# Substitutions in a helical minibinder against a DrsE family protein

The surface covered by the binder, on a DrsE family protein from Verrucomicrobiota, comprised one face of a helix, the loop following it and parts of the neighbouring strands. Leucine, methionine and valine side chains lay among polar ones, with an arginine near the start of the helix and glutamates in the loop. The binder, a 70-residue miniprotein, lay against this surface with two helices.

Target sequence: MQSVLIVITQGKEAFQRVHSLFHMSQVLAQQEETQVELLFLGPGVEWLRSNQRSSPLVAESLDQLRRTGIDIVACEVSLEAFGVEENKMLPARKVKGAVEMRKLIGQGFTVLSF

Starting binder sequence: SEELVSLAINVLVALFQIFMKILDEVEKAAGVSEDNPEGYRKYQEVEKVLLGILEGVERYLEEAIRRKRQ

Predicted starting complex, target first:
């Protein structure tokens, strides 16, 4: 089993780049014996707002990622810092970002940061 | 076979990183912004090509693993 953590730190100003990351992450997750987690951290948590013009497209993309087995995770400190409210947030598992990263690195995850 | 699986993932990860760096440079060179639809189209053209290559390599490596395990 190979394990990859993809960390998204860029906000909505990098829409094309982050959308490209979603598509390429799906390809990576299709590989046999591969586990992928996608972590939204810092400004990256703004992608999870559910009340923006882009939100339906993002929601569909995240659903596609989940269908390939990718776990969608968000840093709770970042969500608070950027004012991403629970009732206006796309679904994601909330974690303490630094704790999650340290745990996965200790488990041998390859980390890619964007 | 574990060696082939590990190699396959390493190749895909390397391509992922290279392709994202190429797209970063295309974004800068094309001047991608809301006021430049030509720059946006050029970015999407490059993205489509790179994604197609990544998909093709993934399919090839997946099939190679399956053949090795038969």
């Amino acid at each position: 089993m190979q394990s990859v953590l993809i960390v998204i730190t860029q906000g909505k100003e990098a829409f094309q780049r982050v959308h490209s990351l979603f598509h390429m992450s799906q390809v990576l997750a299709q590989q046999e014996e591969t586990q992928v987690e996608l972590l939204f951290l810092g400004p990256g948590v703004e992608w999870l707002r559910s009340n923006q013009r882009s939100s339906p497209l993002v929601a569909e993309s995240l659903d596609q990622l989940r269908r390939t087995g990718i776990d969608i995770v968000a840093c709770e400190v970042s969500l608070e810092a950027f004012g991403v409210e629970e009732n206006k947030m796309l679904p994601a598992r909330k974690v303490k970002g630094a704790v999650e990263m340290r745990k996965l690195i200790g488990q041998g995850f390859t980390v890619l940061s964007f | 076979s574990e060696e082939l699986v590990s190699l396959a993932i390493n190749v895909l990860v390397a391509l992922f990183q290279i392709f994202m760096k190429i797209l970063d440079e295309v974004e800068k060179a094309a001047g991608v912004s809301e006021d430049n639809p030509e720059g946006y189209r050029k970015y999407q053209e490059v993205e489509k090509v790179l994604l197609g290559i990544l998909e093709g390599v993934e399919r090839y490596l997946e099939e190679a693993i399956r053949r090795k395990r038969q």

All structures and outcomes described here were computed, and none was confirmed by experiment. Each step was made on, and compared with, the working design, meaning the best sequence up to that point.

## 1. F16R + L51A

F16R + L51A gave a large predicted loss. On the binder's first helix, Phe16 had nestled among target Ile6, Leu21, Met24, Ser25, Leu28 and Phe114, while Leu51 on the second had rested on target His23 and Met24. The variant could not be placed reliably. Burying a charge and shortening a packing side chain were both plausible causes.

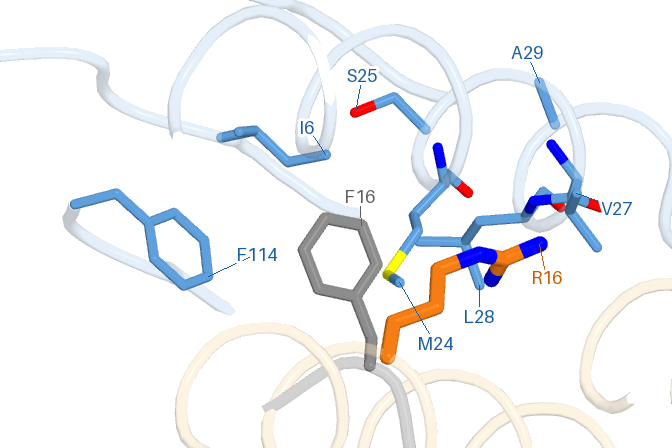
F16R, with the variant overlaid on the earlier pose, showing the old side chain in gray, the new one in orange and target residues, including Met24, Leu28 and Phe114, in blue. In every panel, a dashed line is a polar contact in that particular model; only those that persist from model to model count as bonds in the text.

## 2. V32Q + R69H

V32Q + R69H was predicted to be tolerated, and the working design stayed as it was. Binder loop position 32 only grazed target Gln16 with either side chain. Near the end of the second helix, His69 gave up the salt bridges from Arg69 to target Glu32 and Glu33. These may have been dispensable, or offset by a new bridge between binder Glu27 and target Arg17.

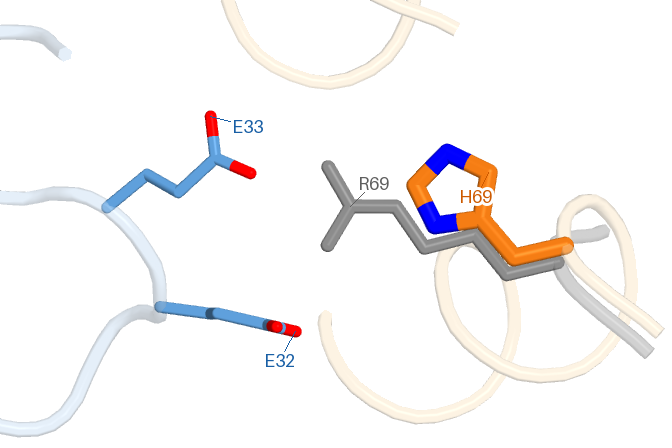
R69H beside target Glu32 and Glu33.

## 3. M20I + E58L

With M20I + E58L, computed binding went down. Met20, on the binder's first helix, had contacted target Arg17, Ser20, Leu21, Met24 and Phe114, and Glu58, on the second, had lain against target Val27 and Gln30. No dependable complex emerged. Branched isoleucine may have lacked the flexible reach of methionine, although neither substitution was tested alone.

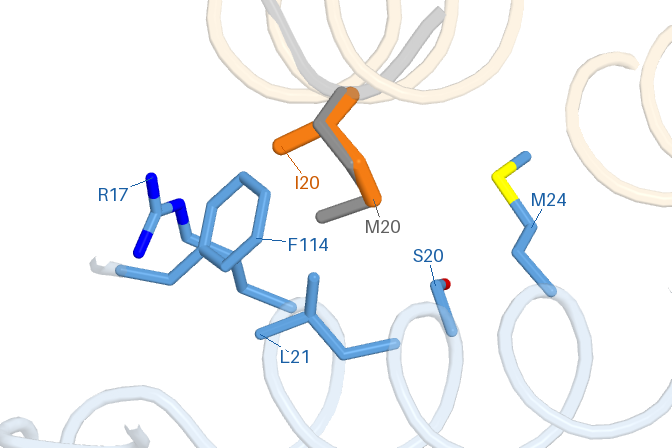
M20I among target Arg17, Ser20, Leu21, Met24 and Phe114.

## 4. V5K + E62Y

V5K + E62Y was predicted to diminish binding. Binder Val5 had sat at the fringe of target Glu32 and Glu33, whereas binder Glu62 had hydrogen-bonded to target Gln31 and the backbone of Glu32. A bulky ring might have fitted this loop poorly, but the variant's placement was too uncertain to identify the cause.

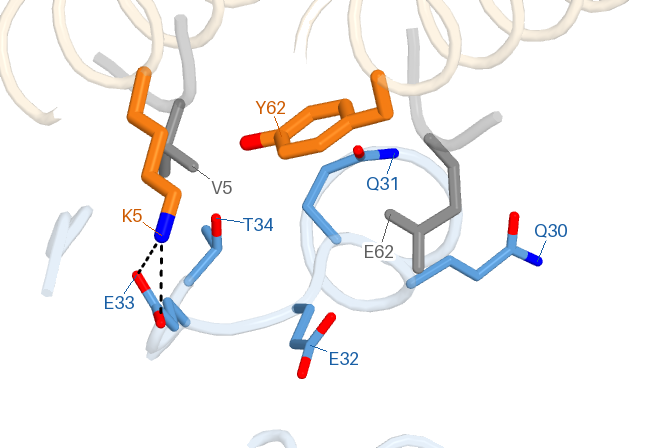
V5K + E62Y near target Gln31, Glu32 and Glu33.

## 5. L23Y + E47K

Computed binding went down sharply with L23Y + E47K. Binder Leu23 had made only marginal contact with target Ser20 and Met24, and Glu47, on the second helix, had hydrogen-bonded to that serine. The variant had no trustworthy binding geometry. Lysine cannot accept a hydrogen bond as glutamate does, and tyrosine needs more room than leucine, so either could have contributed.

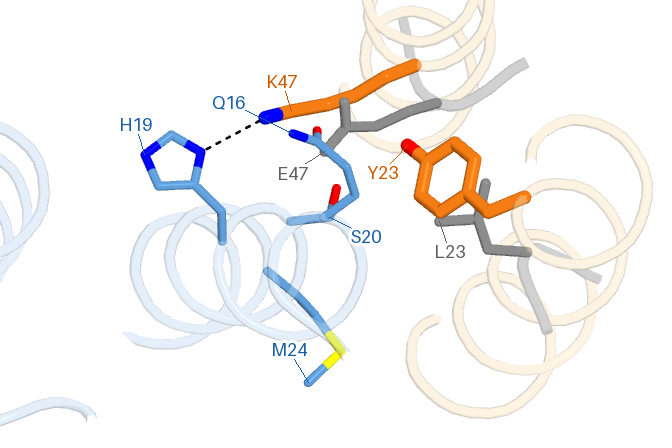
L23Y + E47K with target Gln16, His19, Ser20 and Met24.

## 6. E47T + E58Y

E47T + E58Y was predicted to be severely damaging. The binder's Glu47 had bonded to target Ser20 and its Glu58 had leaned on target Val27 and Gln30, but the new contacts could not be established. Threonine was perhaps too short to reach the serine, or tyrosine too bulky for the end of the target helix.

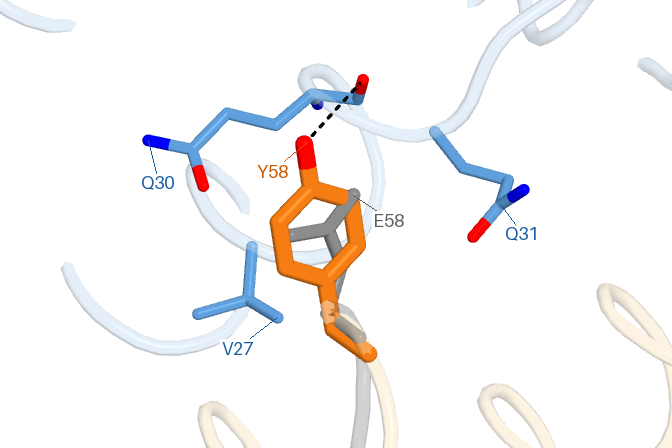
E58Y next to target Val27, Gln30 and Gln31.

## 7. S6R + E58R

S6R + E58R produced a large predicted gain and became the working design. Early in the binder's first helix, Arg6 settled against target Gln2, which serine had scarcely reached. Binder Arg58 kept the contacts with target Val27 and Gln30 and extended to Gln31. Elsewhere, binder Glu27 formed a salt bridge with target Arg17, while binder Glu55 and Arg69 lost their respective contacts with target Val27 and Glu32.

A more positive binder surface plausibly suited the nearby acidic loop, although the gain could not be divided between the substitutions.

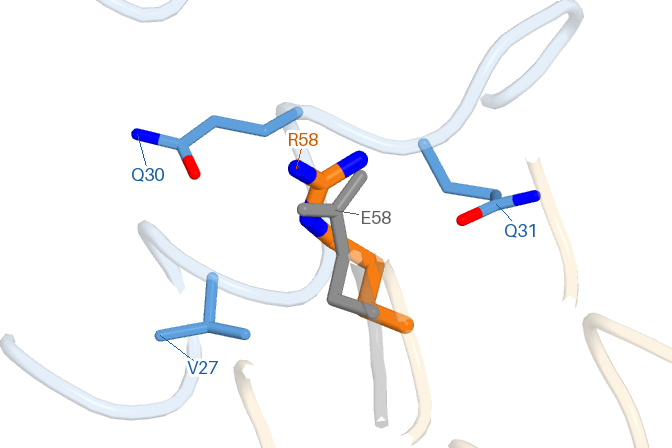
E58R with target Val27, Gln30 and Gln31.

## 8. V13Y + R66N

A predicted loss followed V13Y + R66N. On the binder's first helix, Val13 had touched target Leu112, and tyrosine spread further onto Val4, Leu28 and Thr110. However, binder Asn66 lacked the salt bridge from Arg66 to target Glu32, and binder Val5, Arg6 and Phe16 each lost contact with part of the target. The ring may have displaced the helix, or the missing bridge may have outweighed the added packing.

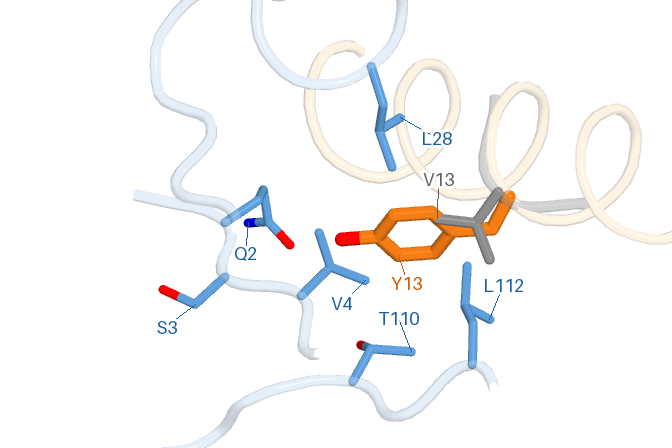
V13Y among target Val4, Leu28, Thr110 and Leu112.

## 9. F16I

F16I alone was predicted to be advantageous and was carried forward. Binder Ile16 retained target Met24 and Leu28 but no longer reached Ile6, Leu21, Ser25 or Phe114. Along the same helix, binder Val5 met target Gln2, binder Val13 met target Val4, and binder Glu2 hydrogen-bonded to the backbone of target Met1. A smaller side chain that remained nonpolar may have let the whole helix seat better.

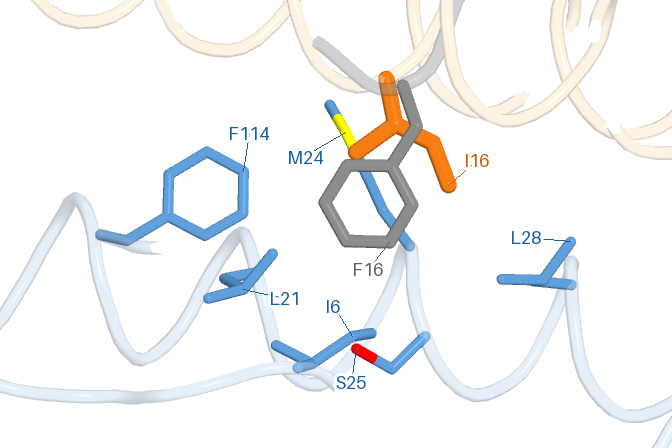
F16I among target Leu21, Met24, Leu28 and Phe114.

## 10. D24E + Y40I

Computed binding went up with D24E + Y40I, and both entered the working design. On the binder's first helix, Glu24 lay against target Arg17 without the salt bridge that aspartate had made. On the second, Ile40 largely withdrew from target Gln16, which tyrosine had contacted.

These local losses did not explain the gain. It may have come from nearby adjustments, as binder Val32 met target Gln16 and binder Tyr43 gained packing and a backbone hydrogen bond with target Arg17. The bond from binder Glu2 to target Met1 disappeared, as did the proximity of Glu2 to the like-charged target Glu33.

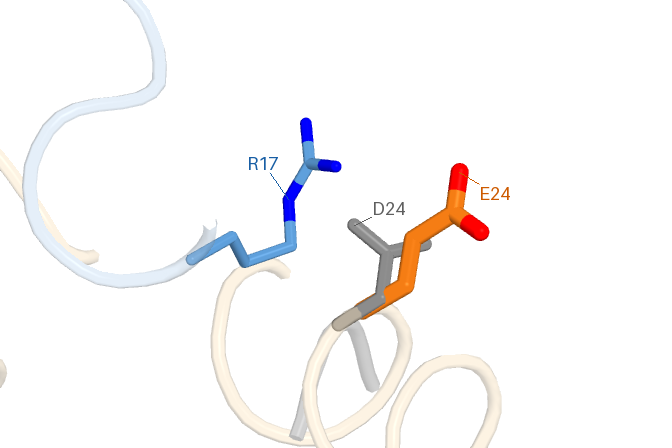
D24E beside target Arg17.

## 11. Y43D + R58L

Y43D + R58L brought a large predicted loss. Binder Tyr43 had pressed against target Gln16 and Arg17 and hydrogen-bonded to their backbones and to Ser20, whereas aspartate hardly reached Gln16. Binder Gln44 also lost its bond to that glutamine. Because binder Leu58 still covered target Val27, Gln30 and Gln31, removal of the tyrosine was the likelier cause.

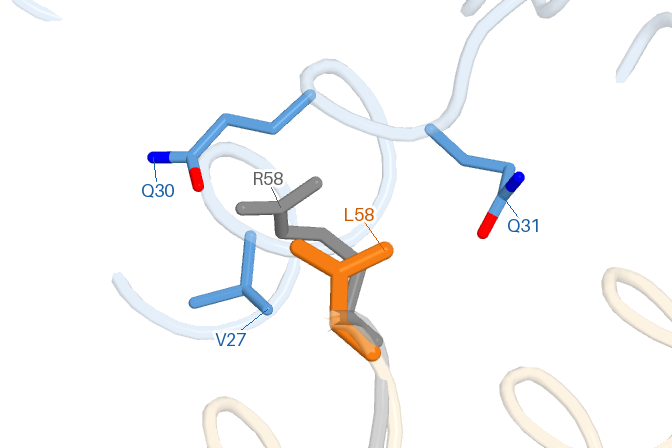
R58L against target Val27, Gln30 and Gln31.

## 12. V13I

V13I left computed binding essentially unchanged and was not retained. Binder Ile13 kept target Leu112 and added Thr110, while binder Val5 drew away from target Gln2. The strand surface apparently had room for a slightly larger aliphatic residue without rewarding it.

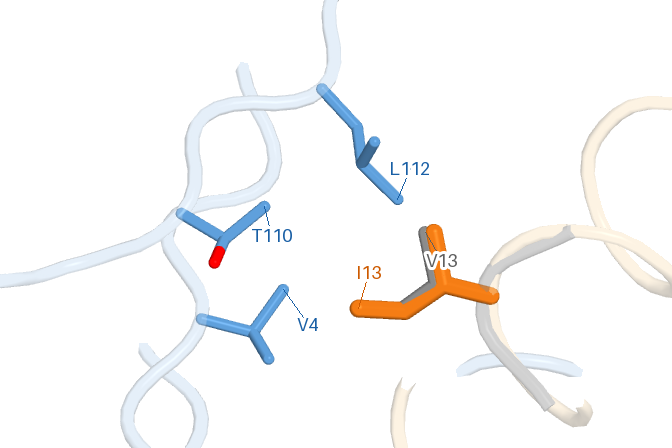
V13I facing target Val4, Thr110 and Leu112.

## 13. R58Q + E62S

R58Q + E62S was predicted to be tolerated, without displacing the working design. Binder Gln58 stayed on target Val27 and Gln30 and replaced packing against Gln31 with a hydrogen bond. Binder Ser62 largely lost touch with target Glu32, removing both packing and a like-charge pairing, effects that may have cancelled.

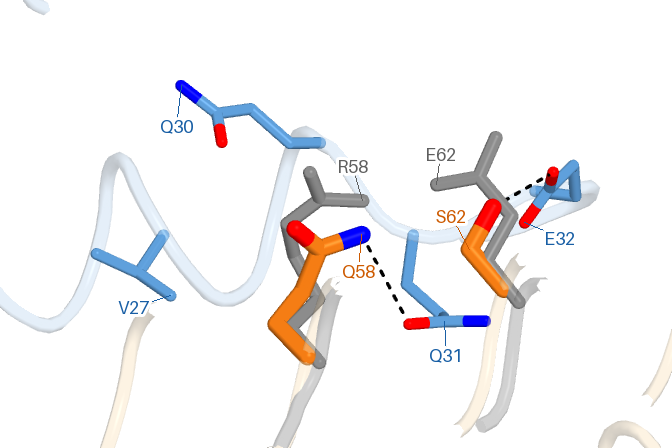
R58Q + E62S with target Val27, Gln30, Gln31 and Glu32.

## 14. F19M + R58A

Neither a predicted gain nor a loss resulted from F19M + R58A, which was set aside. Met19, on the binder's first helix, contacted target Met24 as phenylalanine had. Binder Ala58 surrendered most of the arginine's packing, while binder Val13 gained target Leu28. This suggested that the long side chain at position 58 was not essential.

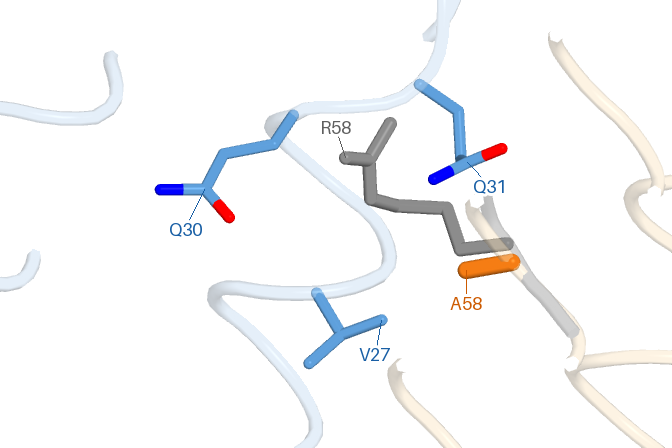
R58A near target Val27, Gln30 and Gln31.

## 15. E2T + E47H

Computed binding held steady with E2T + E47H, and the pair was not kept. Binder position 2 remained peripheral, near target Gln2. Binder His47 preserved the hydrogen bond to target Ser20 and rested against His23 instead of bonding to it. Keeping the serine bond may have distinguished histidine from the lysine and threonine of steps 5 and 6, although each came with a second substitution.

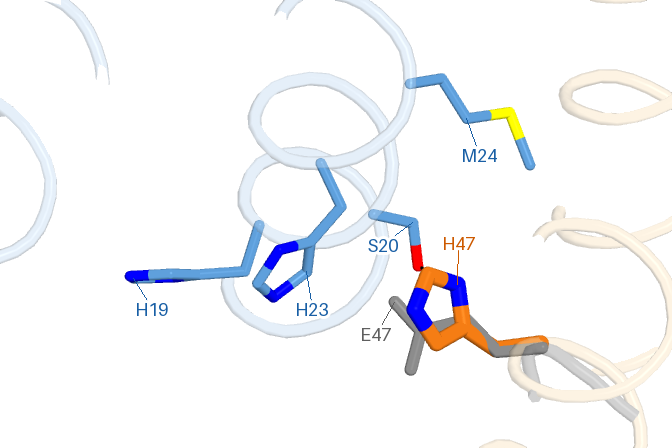
E47H with target His19, Ser20, His23 and Met24.

## 16. F19I + L54F

F19I + L54F was predicted to be neutral and was not adopted. Binder Ile19 still met target Met24, and Phe54 on the second helix covered target Met24 and Val27 as leucine had. Nearby, binder Ile16 exchanged target Leu28 for Phe114. This nonpolar patch seemed to accept a redistribution of bulk between the binder's helices.

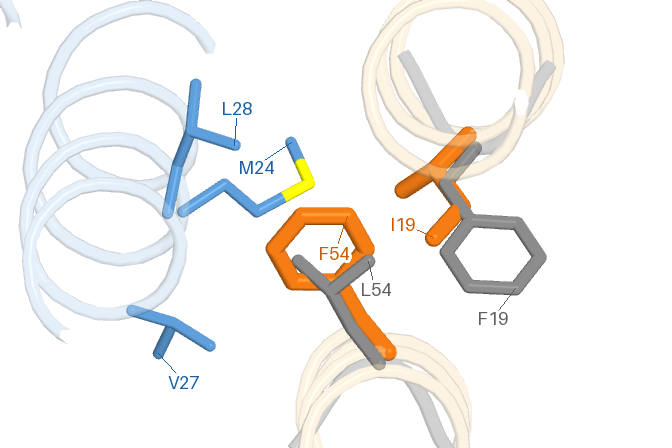
F19I + L54F over target Met24, Val27 and Leu28.

## 17. R58Q

On its own, R58Q made no appreciable difference to computed binding, so arginine stayed. Binder Gln58 again lay on target Val27 and Gln30 and hydrogen-bonded to Gln31, while binder Arg69 regained a salt bridge to target Glu32. A positive charge at position 58 thus appeared unnecessary, and the gain in step 7 may have owed more to adding Arg6 or removing Glu58.

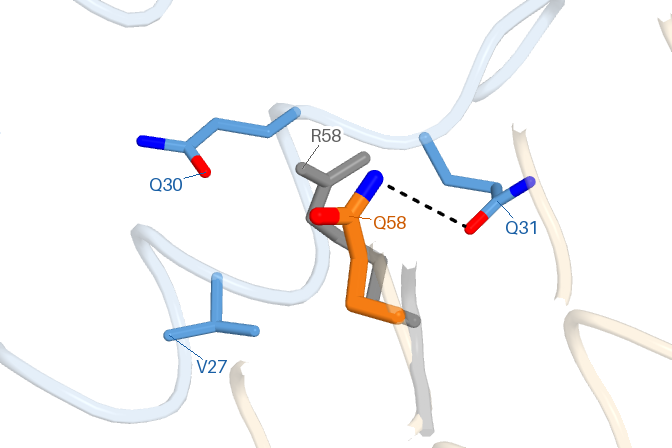
R58Q beside target Val27, Gln30 and Gln31.

## 18. Y43H + L61K

Y43H + L61K was predicted to be damaging. Binder His43 kept most of the tyrosine's contacts but missed the hydrogen bond to the backbone of target Arg17, and binder Gln44 lost its bond to target Gln16. Binder position 61 only skimmed target Gln31 before and after. The loss, milder than in step 11, was consistent with histidine partly replacing tyrosine, though a cost from Lys61 could not be excluded.

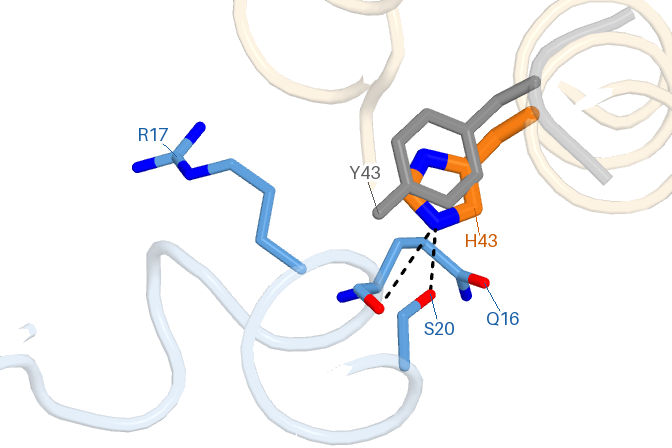
Y43H with target Gln16, Arg17 and Ser20.

## The final design and the target's preferences

The best design was that of step 10. It carried S6R + F16I + D24E + Y40I + E58R and showed a large predicted gain over the start, with a confidently modelled interface.

Final binder sequence: SEELVRLAINVLVALIQIFMKILEEVEKAAGVSEDNPEGIRKYQEVEKVLLGILEGVRRYLEEAIRRKRQ

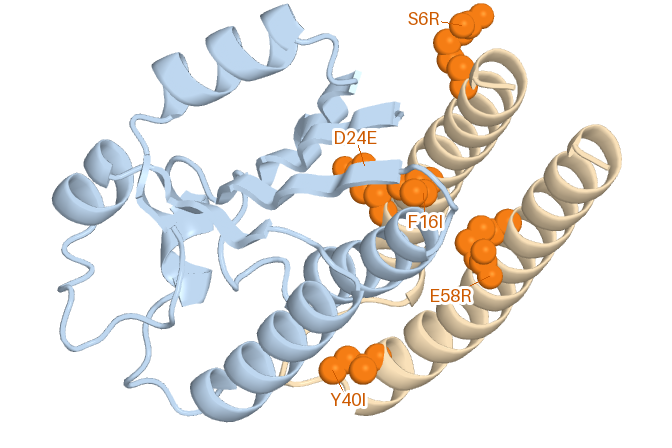
The final complex, with the target in pale blue, the binder in pale orange and side chains that differ from the start as orange spheres.

The predictions favored a nonpolar binder face over target Met24, Val27, Leu28, Leu112 and Phe114, supplied by binder Leu12, Val13, Ile16, Phe19, Met20, Leu51 and Leu54. Isoleucine in place of phenylalanine at position 16 was the only gain traced to a single substitution. Positions 13, 19 and 54 accepted some other hydrophobic residues.

Around target Gln16, Arg17 and Ser20, the favored binder had tyrosine at 43 and a hydrogen-bonding glutamate or histidine at 47, with Glu24 and Glu27 against the arginine. Toward the acidic loop, it carried arginines at 6, 58, 66 and 69, although glutamine served about as well at 58 and the salt bridges from 69 seemed expendable.

The predictions disfavored variants with arginine at binder position 16, isoleucine at 20, alanine at 51, aspartate or histidine at 43, lysine or threonine at 47, or tyrosine at 13, 23, 58 or 62. Each was tested alongside another substitution, so these cautions remained inferences. Together, they argued against burying charge, crowding the interface with large rings, trimming Met20 or Leu51, and breaking the hydrogen bonds around target Ser20.